# Fitting an antibody to the strands and loops of YqfC

How do you grip a surface where greasy side chains sit among charges and exposed backbone? Nonpolar groups favor burial, while polar groups need a new partner for the water they give up. That is the problem posed by our site on YqfC, a sporulation protein from Bacillota.

Here is the target sequence: MKQPFKNINCVISEYLELPKDITMGLPKMTFLGNIQLSIENHKGVIEYTKEKIRINTRIGELVINGNDLKIKSIYIEEIMVEGTIHRVEIEGEGG

We start from this antibody Fv: VH: EVQLVQSGAEVKKPGESLKISCKGSGYTFTDYLIGWVRQMPGKGLEWMGIIDPQRSKTRYSPSFQGQVTISADKSITTAYLQWSSLKASDTAMYYCARAKLVRVIRILDLWGQGTLVTVSS VL: DIVMTQTPLSSPVTLGQPASISCRSSQSLVVGEGLTYLSWLQQRPGQPPRLLIYEASKRFSGVPDRFSGSGAGTDFTLKISRVEAEDVGVYYCMQSYFPLMTFGGGTKVEIK

Folding the sequences together gives this model.
């Protein structure tokens, strides 16, 4: 008899996957504490200072506030930000 | 010393496959992206796509998605552009270019000499 | 896609006289303070393109100072202050705001 929990985990994982028409092109942010932030599916850097980084995305501007902020790398689909990150906001399109 | 050297001119018939190469030398190949540009006879430049050789990640221009394959072999510092079935309309000069990051902006600071591909019956 | 429109298509110029090439983008390439995603390329007859100007106004290494770029927002200009015989070729503007590049249609500079 197959273990039901193993089958349930496989089915749950499959059902938790969002539809591609919702997730395609959405920014994916991955934090390592408050010292590193990776942004996938970005649309380019709008502003870059040691205290503020703004990144364009499909859902608006990502605004990163902090100290000693550096863009460590920019790849085809990913930007790596390092420094002391204090605040991250998404500023959507206004009215 | 720092250069991109492309494979030689090709004369092919419609329906044949083709893989052309772009070899980087004199620099750390995996630190840069490589893009491909088409120039049809007497026409302007068209961006085809770009590859990160270190991560094997690609991004194609929409009009070239599914039409060509861009790949790289970092062990021999070479990028490739490949067709599975050539058409007469693929007749063009093809350039590879290195995309260098300056601040946060990519510039095409190094270009290959071009590979002329002629596809005719 | 960001559409890049160049004018004129052809610019015949007398040796030693200035030339001016315009490029317009379908959306702004100047974002925030000091981030400009506009480059200019030169393609001499029978040669691959080469980079002339990046960030709208910064000359690439080895480019003579008779080449200058300007512009903001969606409108950009490449100027050659005194055209020389070696300047014959096609000039392209290019945007790199996204990981995908888009080129203008080109402007041919030729000596009349």
């Amino acid at each position: 008899m197959k273990q039901p929990f193993k089958n349930i985990n496989c089915v749950i994982s499959e059902y938790l996957e969002l539809p591609k028409d919702i997730t395609m092109g959405l920014p994916k942010m991955t934090f390592l504490g408050n010292i590193q932030l990776s942004i996938e599916n970005h649309k380019g850097v709008i502003e870059y200072t040691k205290e503020k980084i703004r990144i364009n995305t499909r859902i608006g501007e990502l605004v990163i506030n902090g100290n000693d902020l550096k863009i460590k790398s920019i790849y085809i689909e990913e930007i790596m930000v390092e420094g002391t990150i204090h605040r991250v906001e998404i500023e959507g399109e206004g009215g | 010393e720092v250069q991109l050297v492309q494979s030689g001119a090709e004369v092919k018939k419609p329906g044949e496959s083709l893989k052309i190469s772009c070899k980087g030398s004199g620099y750390t190949f995996t630190d840069y992206l490589i893009g491909w540009v088409r120039q049809m006879p007497g026409k302007g430049l068209e961006w085809m796509g770009i590859i990160d050789p270190q991560r094997s990640k690609t991004r194609y221009s929409p009009s070239f998605q599914g039409q060509v394959t861009i790949s790289a072999d970092k062990s021999i510092t070479t990028a490739y552009l490949q067709w599975s079935s050539l058409k007469a309309s693929d007749t063009a000069m093809y350039y590879c270019a290195r995309a260098k990051l300056v601040r946060v902006i990519r510039i095409l600071d190094l270009w290959g000499q071009g590979t002329l591909v002629t596809v005719s019956s | 896609d960001i559409v890049m429109t160049q004018t004129p298509l052809s610019s015949p110029v007398t040796l030693g006289q200035p030339a001016s090439i315009s490029c317009r983008s379908s959306q702004s390439l100047v974002v925030g303070e000091g981030l400009t995603y506009l480059s200019w390329l030169q393609q001499r007859p029978g040669q691959p393109p080469r980079l002339l100007i990046y960030e709208a106004s910064k000359r690439f290494s080895g480019v003579p100072d008779r080449f200058s770029g300007s512009g903001a927002g969606t409108d950009f200009t490449l100027k050659i202050s005194r055209v020389e015989a070696e300047d014959v070729g096609v000039y392209y503007c290019m945007q790199s705001y996204f990981p995908l590049m888009t080129f203008g249609g080109g402007t041919k500079v030729e000596i009349k």

Numbering runs sequentially along each chain. Every structure here is modeled, and every effect on binding is an estimate that no experiment has tested.

At the start, the heavy-chain CDR loops cover target Ile74, Tyr75 and Ile76, with heavy-chain Val104 also reaching target Val45, Tyr48 and Ile71. The light-chain loops lie mainly along target Lys43 to Glu47. Each trial alters the best design so far, which we call the template.

## Trial 1: heavy-chain Lys57→Arg + light-chain Ser57→Asp

This pair comes out behind the starting template in the prediction. Heavy-chain Lys57, in CDR-H2, only grazes target Ile76, and light-chain Ser57, in CDR-L2, has no steady partner. One change keeps a positive charge and the other adds a negative one. The variant cannot be placed reliably, so contacts do not explain the setback.

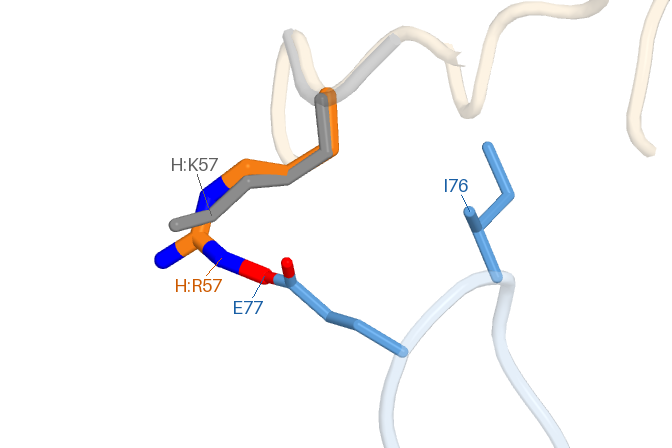
Heavy-chain Lys57→Arg near target Ile76 and Glu77, with the old side chain gray, the new one orange and target residues blue. These views use one predicted model apiece and draw its polar contacts as dashes; the description keeps to bonds found in a majority of the models.

## Trial 2: heavy-chain Lys57→Arg + heavy-chain Leu101→Phe

The prediction puts this combination behind the template too. Heavy-chain Leu101, in CDR-H3, rests against target Ile74, where a rigid ring may fit less comfortably. But the new pose is uncertain, and the arginine common to both trials could be responsible.

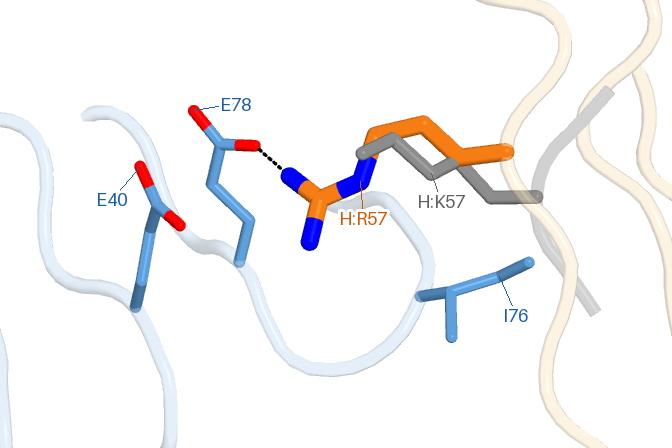
Heavy-chain Lys57→Arg with target Glu40, Ile76 and Glu78.

## Trial 3: heavy-chain Ile50→Met + heavy-chain Val104→Phe

Here the design falls far behind in the prediction. Heavy-chain Ile50, in CDR-H2, leans on target Ile76, while heavy-chain Val104, in CDR-H3, nestles among target Val45, Tyr48, Ile71 and Ile74. Both replacements remain nonpolar, yet no dependable pose emerges, suggesting that shape matters as well as greasiness.

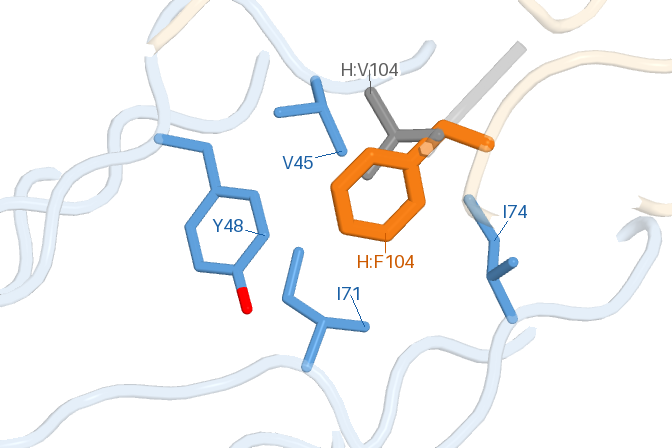
Heavy-chain Val104→Phe among target Val45, Tyr48, Ile71 and Ile74.

## Trial 4: heavy-chain Arg106→Phe + light-chain Phe60→Ala

These changes come out ahead in the prediction. Heavy-chain Arg106, in CDR-H3, hydrogen-bonds to the backbone of target Ile74; phenylalanine gives up that bond and lies against the residue instead. Light-chain position 60, in CDR-L2, has no lasting target contact before or after. Elsewhere, heavy-chain Lys57 settles against target Ile76, and light-chain Val31 against target Tyr48.

A neutral ring plausibly suits the nonpolar isoleucine better than a charge does, although we cannot separate the two changes. Both enter the template.

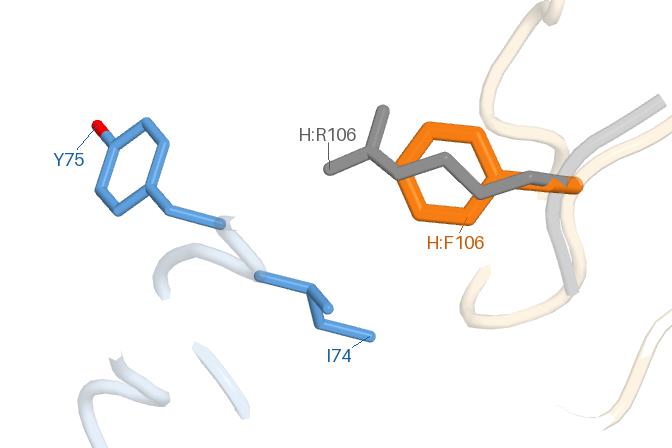
Heavy-chain Arg106→Phe beside target Ile74 and Tyr75.

## Trial 5: light-chain Val30→Ala + light-chain Leu35→Arg

Against the new template, this CDR-L1 pair lands far behind in the prediction. Light-chain Val30 just brushes target Ile46, and light-chain Leu35 now sits against target Tyr48. Putting a charge into that nonpolar contact may be costly, as may shrinking the valine, but we have no trustworthy pose to inspect.

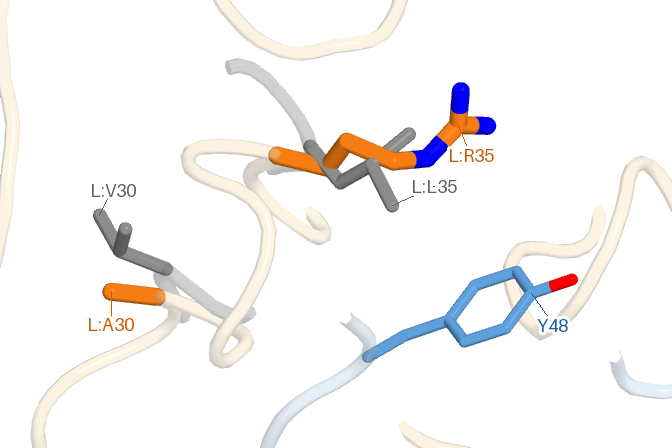
Light-chain Leu35→Arg + Val30→Ala with target Tyr48, the variant overlaid on the template's pose.

## Trial 6: heavy-chain Leu101→Asp + light-chain Val30→Ile

The prediction leaves this variant far behind. Heavy-chain Leu101 offers target Ile74 a hydrocarbon surface, whereas aspartate carries a charge that is expensive to strip of water. That seems a likelier cause than slightly enlarging light-chain Val30 near target Ile46, though the changes come together and the new contacts are unresolved.

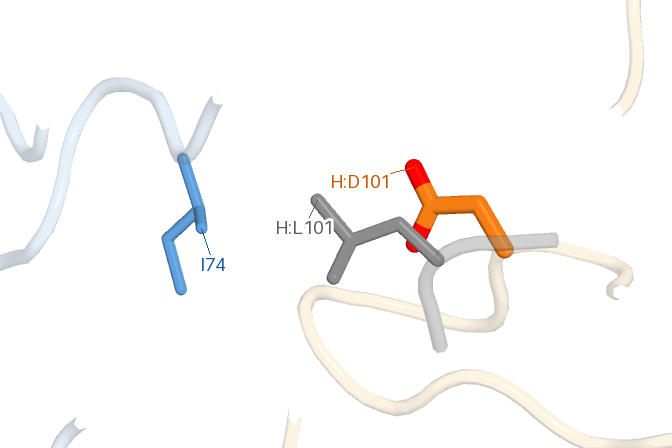
Heavy-chain Leu101→Asp beside target Ile74.

## Trial 7: heavy-chain Val104→Trp + heavy-chain Phe106→Trp

With two tryptophans, the design comes out far behind in the prediction. In the template, heavy-chain Val104 meets target Tyr48, Ile71 and Ile74, and heavy-chain Phe106 shares that last residue. The variant finds no convincing placement, perhaps because this patch cannot accommodate so much bulk.

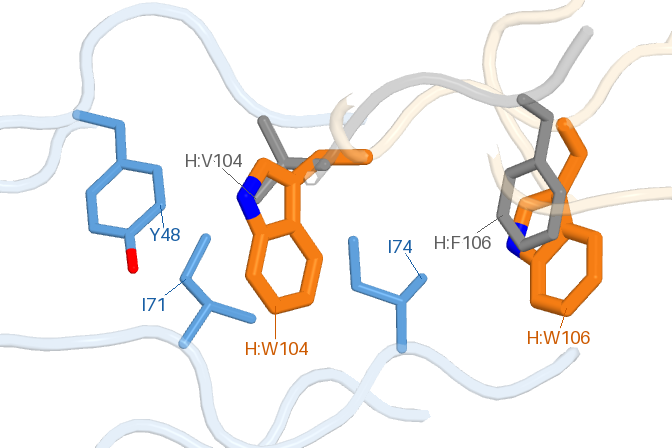
Heavy-chain Val104→Trp + Phe106→Trp with target Tyr48, Ile71 and Ile74.

## Trial 8: heavy-chain Asp52→Tyr + light-chain Leu35→Phe

This pair also finishes far behind in the prediction. Heavy-chain Asp52, in CDR-H2, skims target Tyr75 and Ile76, while light-chain Leu35 contacts target Tyr48. Rings could in principle stack with those tyrosines, but no reliable arrangement appears. Crowding at either position is a possible reason.

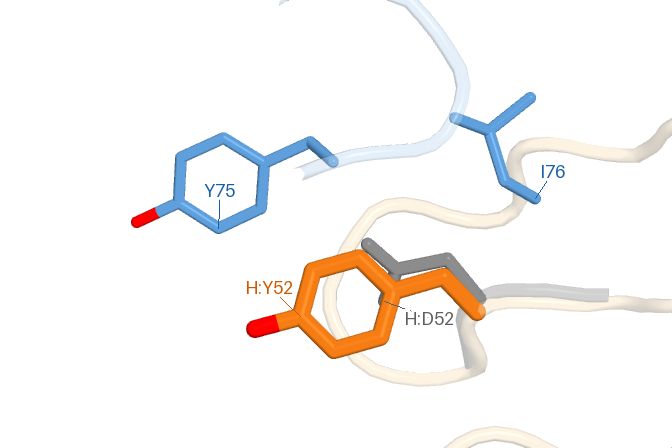
Heavy-chain Asp52→Tyr near target Tyr75 and Ile76, the variant overlaid on the template's pose.

## Trial 9: light-chain Tyr37→Phe + light-chain Phe98→Val

Trimming these side chains puts the design far behind in the prediction. Light-chain Tyr37, in CDR-L1, hydrogen-bonds to the backbone of target Val45, and phenylalanine lacks the necessary hydroxyl. Light-chain Phe98, in CDR-L3, spans target His42, Ile74, Tyr75 and Ile76, probably too wide a reach for valine. The resulting pose is doubtful, and either loss could matter.

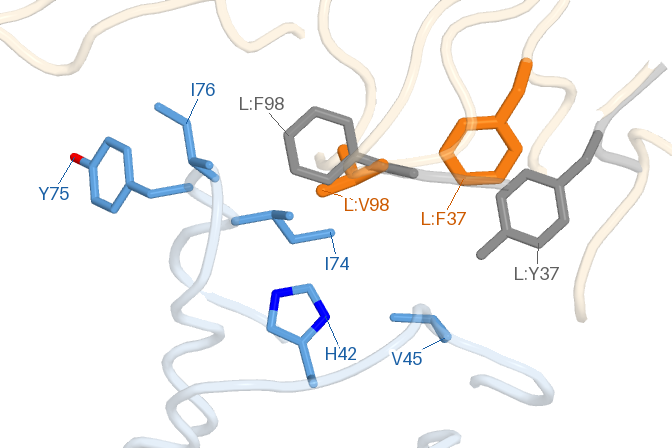
Light-chain Phe98→Val + Tyr37→Phe with target His42, Val45, Ile74, Tyr75 and Ile76.

## Trial 10: heavy-chain Val104→Ile + light-chain Met101→Tyr

The prediction places this combination ahead. At heavy-chain position 104, isoleucine keeps valine's contacts with target Tyr48 and Ile71 and exchanges target Ile74 for Val45. Light-chain position 101, in CDR-L3, makes no steady target contact in either form. Heavy-chain Leu33 and Ile50 also regain their hold on target Ile76.

One extra carbon may fill the nonpolar patch while preserving valine's branched shape, though an indirect light-chain contribution remains possible. We carry both changes forward.

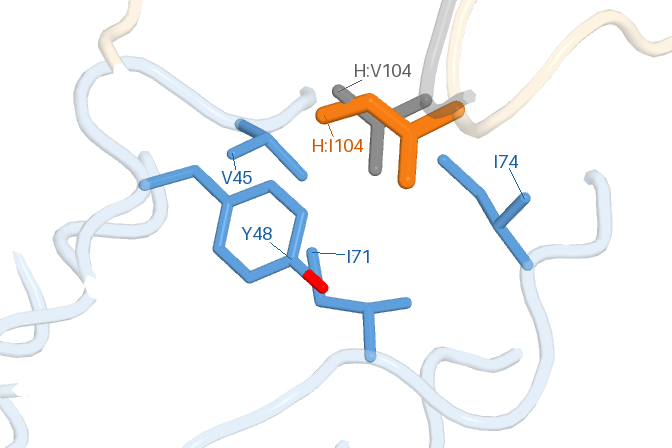
Heavy-chain Val104→Ile among target Val45, Tyr48, Ile71 and Ile74.

## Trial 11: heavy-chain Arg55→Asn + light-chain Glu33→Thr

These replacements come out far behind the updated template in the prediction. Heavy-chain Arg55, in CDR-H2, lies along target Tyr75 and forms a salt bridge with target Glu77; asparagine scarcely reaches the glutamate. Light-chain Glu33, in CDR-L1, contacts target Thr49 and hydrogen-bonds to the backbone of target Lys50; threonine merely grazes target Tyr48.

Light-chain Val31 also loses its backbone hydrogen bond to target Tyr48, and light-chain Phe98 leaves target Ile74. Shortening these side chains seems to loosen the wider interface.

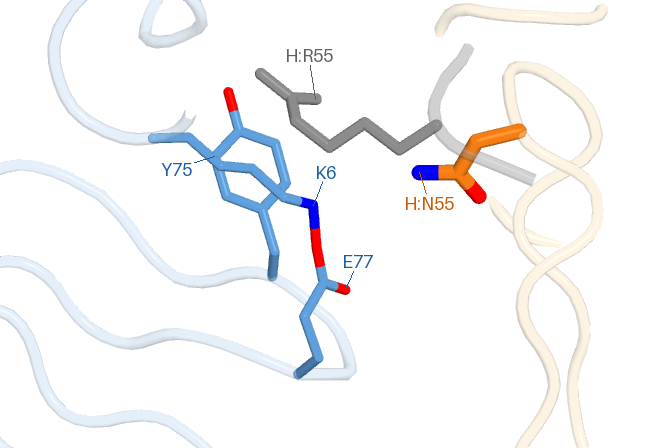
Heavy-chain Arg55→Asn with target Lys6, Tyr75 and Glu77.

## Trial 12: heavy-chain Arg55→Trp + light-chain Tyr37→Trp

In the prediction, this design drops far behind. The pose shifts, and heavy-chain position 55 trades target Tyr75 and Glu77 for target Arg58, Ile59 and Glu93. Light-chain position 37 loses its bond to target Val45 and finds no steady substitute.

Heavy-chain Ile104 gains target Ile74, but heavy-chain Leu101 loses it, and heavy-chain Leu33 and Ile50 leave target Ile76. The new contacts apparently fail to make up for the old.

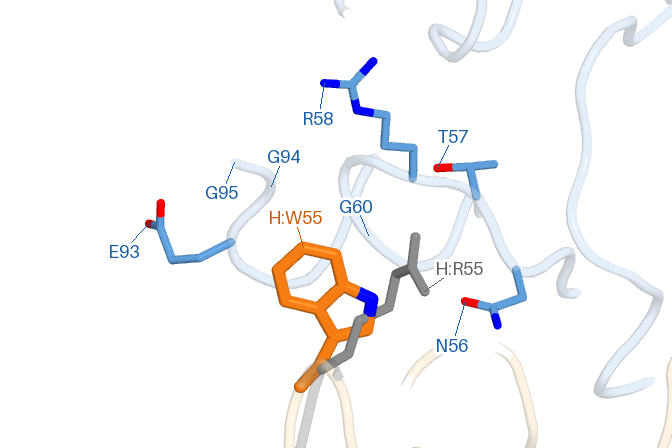
Heavy-chain Arg55→Trp near target Asn56, Thr57, Arg58 and Glu93, the old binder overlaid on the new pose.

## Trial 13: heavy-chain Ile51→Phe + heavy-chain Asp52→Ile

Changing these CDR-H2 neighbors leaves us far behind in the prediction. Heavy-chain Ile51 hardly meets target Ile76, and heavy-chain Asp52 now sits near the like charge of target Glu77. Removing that repulsion sounds helpful, yet the variant has no well-defined pose. Contacts do not explain this; the original residues may support the loop's shape.

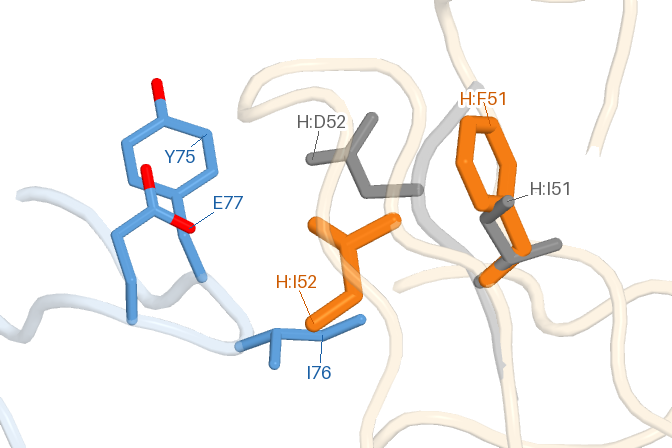
Heavy-chain Asp52→Ile + Ile51→Phe with target Tyr75, Ile76 and Glu77, the variant overlaid on the template's pose.

## Trial 14: heavy-chain Asp52→Tyr + heavy-chain Arg59→Met

This variant ends up far behind in the prediction. Again the charge near target Glu77 goes. Heavy-chain Arg59, also in CDR-H2, hydrogen-bonds to the backbone of target His42 and Ile76, which methionine's side chain cannot do. That loss may matter, but the new geometry is uncertain, and every pair replacing heavy-chain Asp52 has fared poorly.

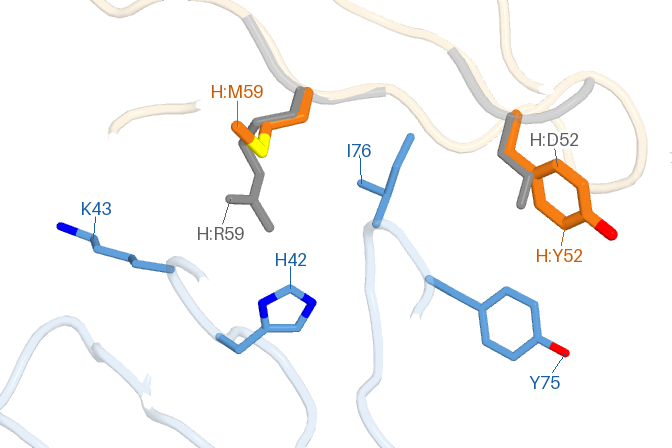
Heavy-chain Asp52→Tyr + Arg59→Met with target His42, Lys43, Tyr75 and Ile76, the variant overlaid on the template's pose.

## Trial 15: heavy-chain Phe106→Tyr + light-chain Val30→Tyr

With two tyrosines, the design comes out ahead in the prediction. Heavy-chain Tyr106 keeps the ring against target Ile74 and adds a hydrogen bond to its backbone, combining what phenylalanine and arginine offer separately. Light-chain position 30 still only brushes target Ile46.

There are costs: heavy-chain Leu33 leaves target Ile76, heavy-chain Arg55 loses its salt bridge to target Glu77, and light-chain Phe98 leaves target His42. The added bond may outweigh them, though neither change is tested alone. Both join the template.

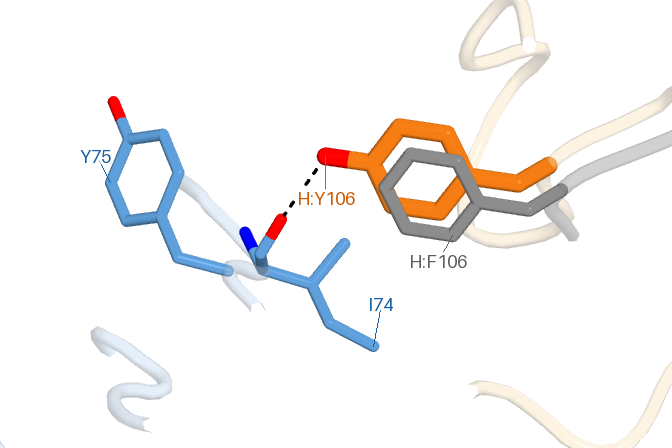
Heavy-chain Phe106→Tyr beside target Ile74 and Tyr75.

## Trial 16: heavy-chain Leu101→Gln + heavy-chain Ile104→Met

The prediction sets this pair behind the template. At heavy-chain position 101, polar glutamine only skims target Ile74, where leucine sits snugly. Heavy-chain Met104 retains target Tyr48 and Ile71 but misses Val45.

Heavy-chain Arg59 and Tyr106 lose their close fit against target Ile76 and Ile74, respectively, and light-chain Val31 exchanges target Glu47 for Ile46. The more flexible side chains may match this surface less well.

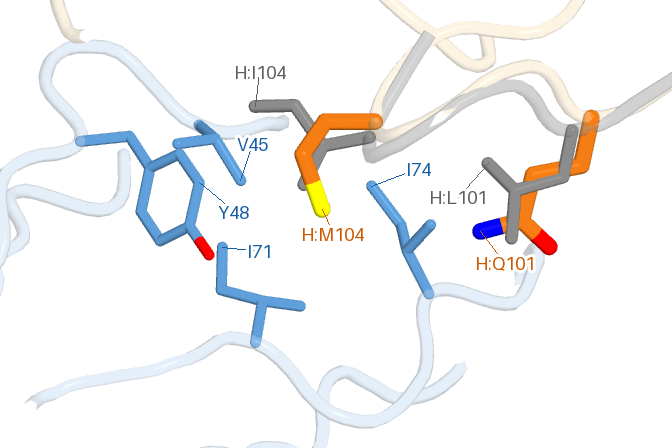
Heavy-chain Ile104→Met + Leu101→Gln with target Val45, Tyr48, Ile71 and Ile74.

## What this target wants from a binder

The best design is the one from trial 15, which comes out far ahead of the start in the prediction and has a confidently modeled interface. It carries heavy-chain Val104→Ile + Arg106→Tyr and light-chain Val30→Tyr + Phe60→Ala + Met101→Tyr.

Here is its sequence: VH: EVQLVQSGAEVKKPGESLKISCKGSGYTFTDYLIGWVRQMPGKGLEWMGIIDPQRSKTRYSPSFQGQVTISADKSITTAYLQWSSLKASDTAMYYCARAKLVRIIYILDLWGQGTLVTVSS VL: DIVMTQTPLSSPVTLGQPASISCRSSQSLYVGEGLTYLSWLQQRPGQPPRLLIYEASKRASGVPDRFSGSGAGTDFTLKISRVEAEDVGVYYCMQSYFPLYTFGGGTKVEIK

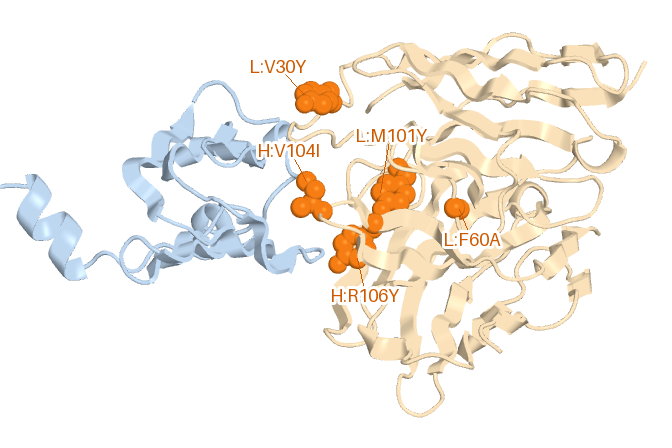
The whole final complex, with the target pale blue, the binder pale orange and side chains that differ from the start as orange spheres.

Because changes come in pairs, our lessons about single positions are inferences. In CDR-H3, the predictions favor branched nonpolar side chains: heavy-chain Leu101 against target Ile74, and heavy-chain Ile104 among target Val45, Tyr48 and Ile71. At heavy-chain position 106, they favor a ring that can also hydrogen-bond to the target's backbone.

Around that center, they favor keeping long, positive side chains at heavy-chain positions 55, 57 and 59, facing target Tyr75 to Glu77. Light-chain Leu35 and Phe98 supply nonpolar cover for target Tyr48 and Ile74 to Ile76, while light-chain Glu33 reaches target Thr49. Light-chain Val31, Tyr37 and Tyr97 hydrogen-bond to the target's backbone at Tyr48, Val45 and Lys43, respectively.

The predictions discourage large rings at heavy-chain position 104, polar or aromatic replacements for heavy-chain Leu101 and light-chain Leu35, bulkier residues at heavy-chain position 52, and loss of the light-chain Tyr37 hydroxyl. They favor a closely sized nonpolar fit, with polar partners waiting where the target exposes its backbone.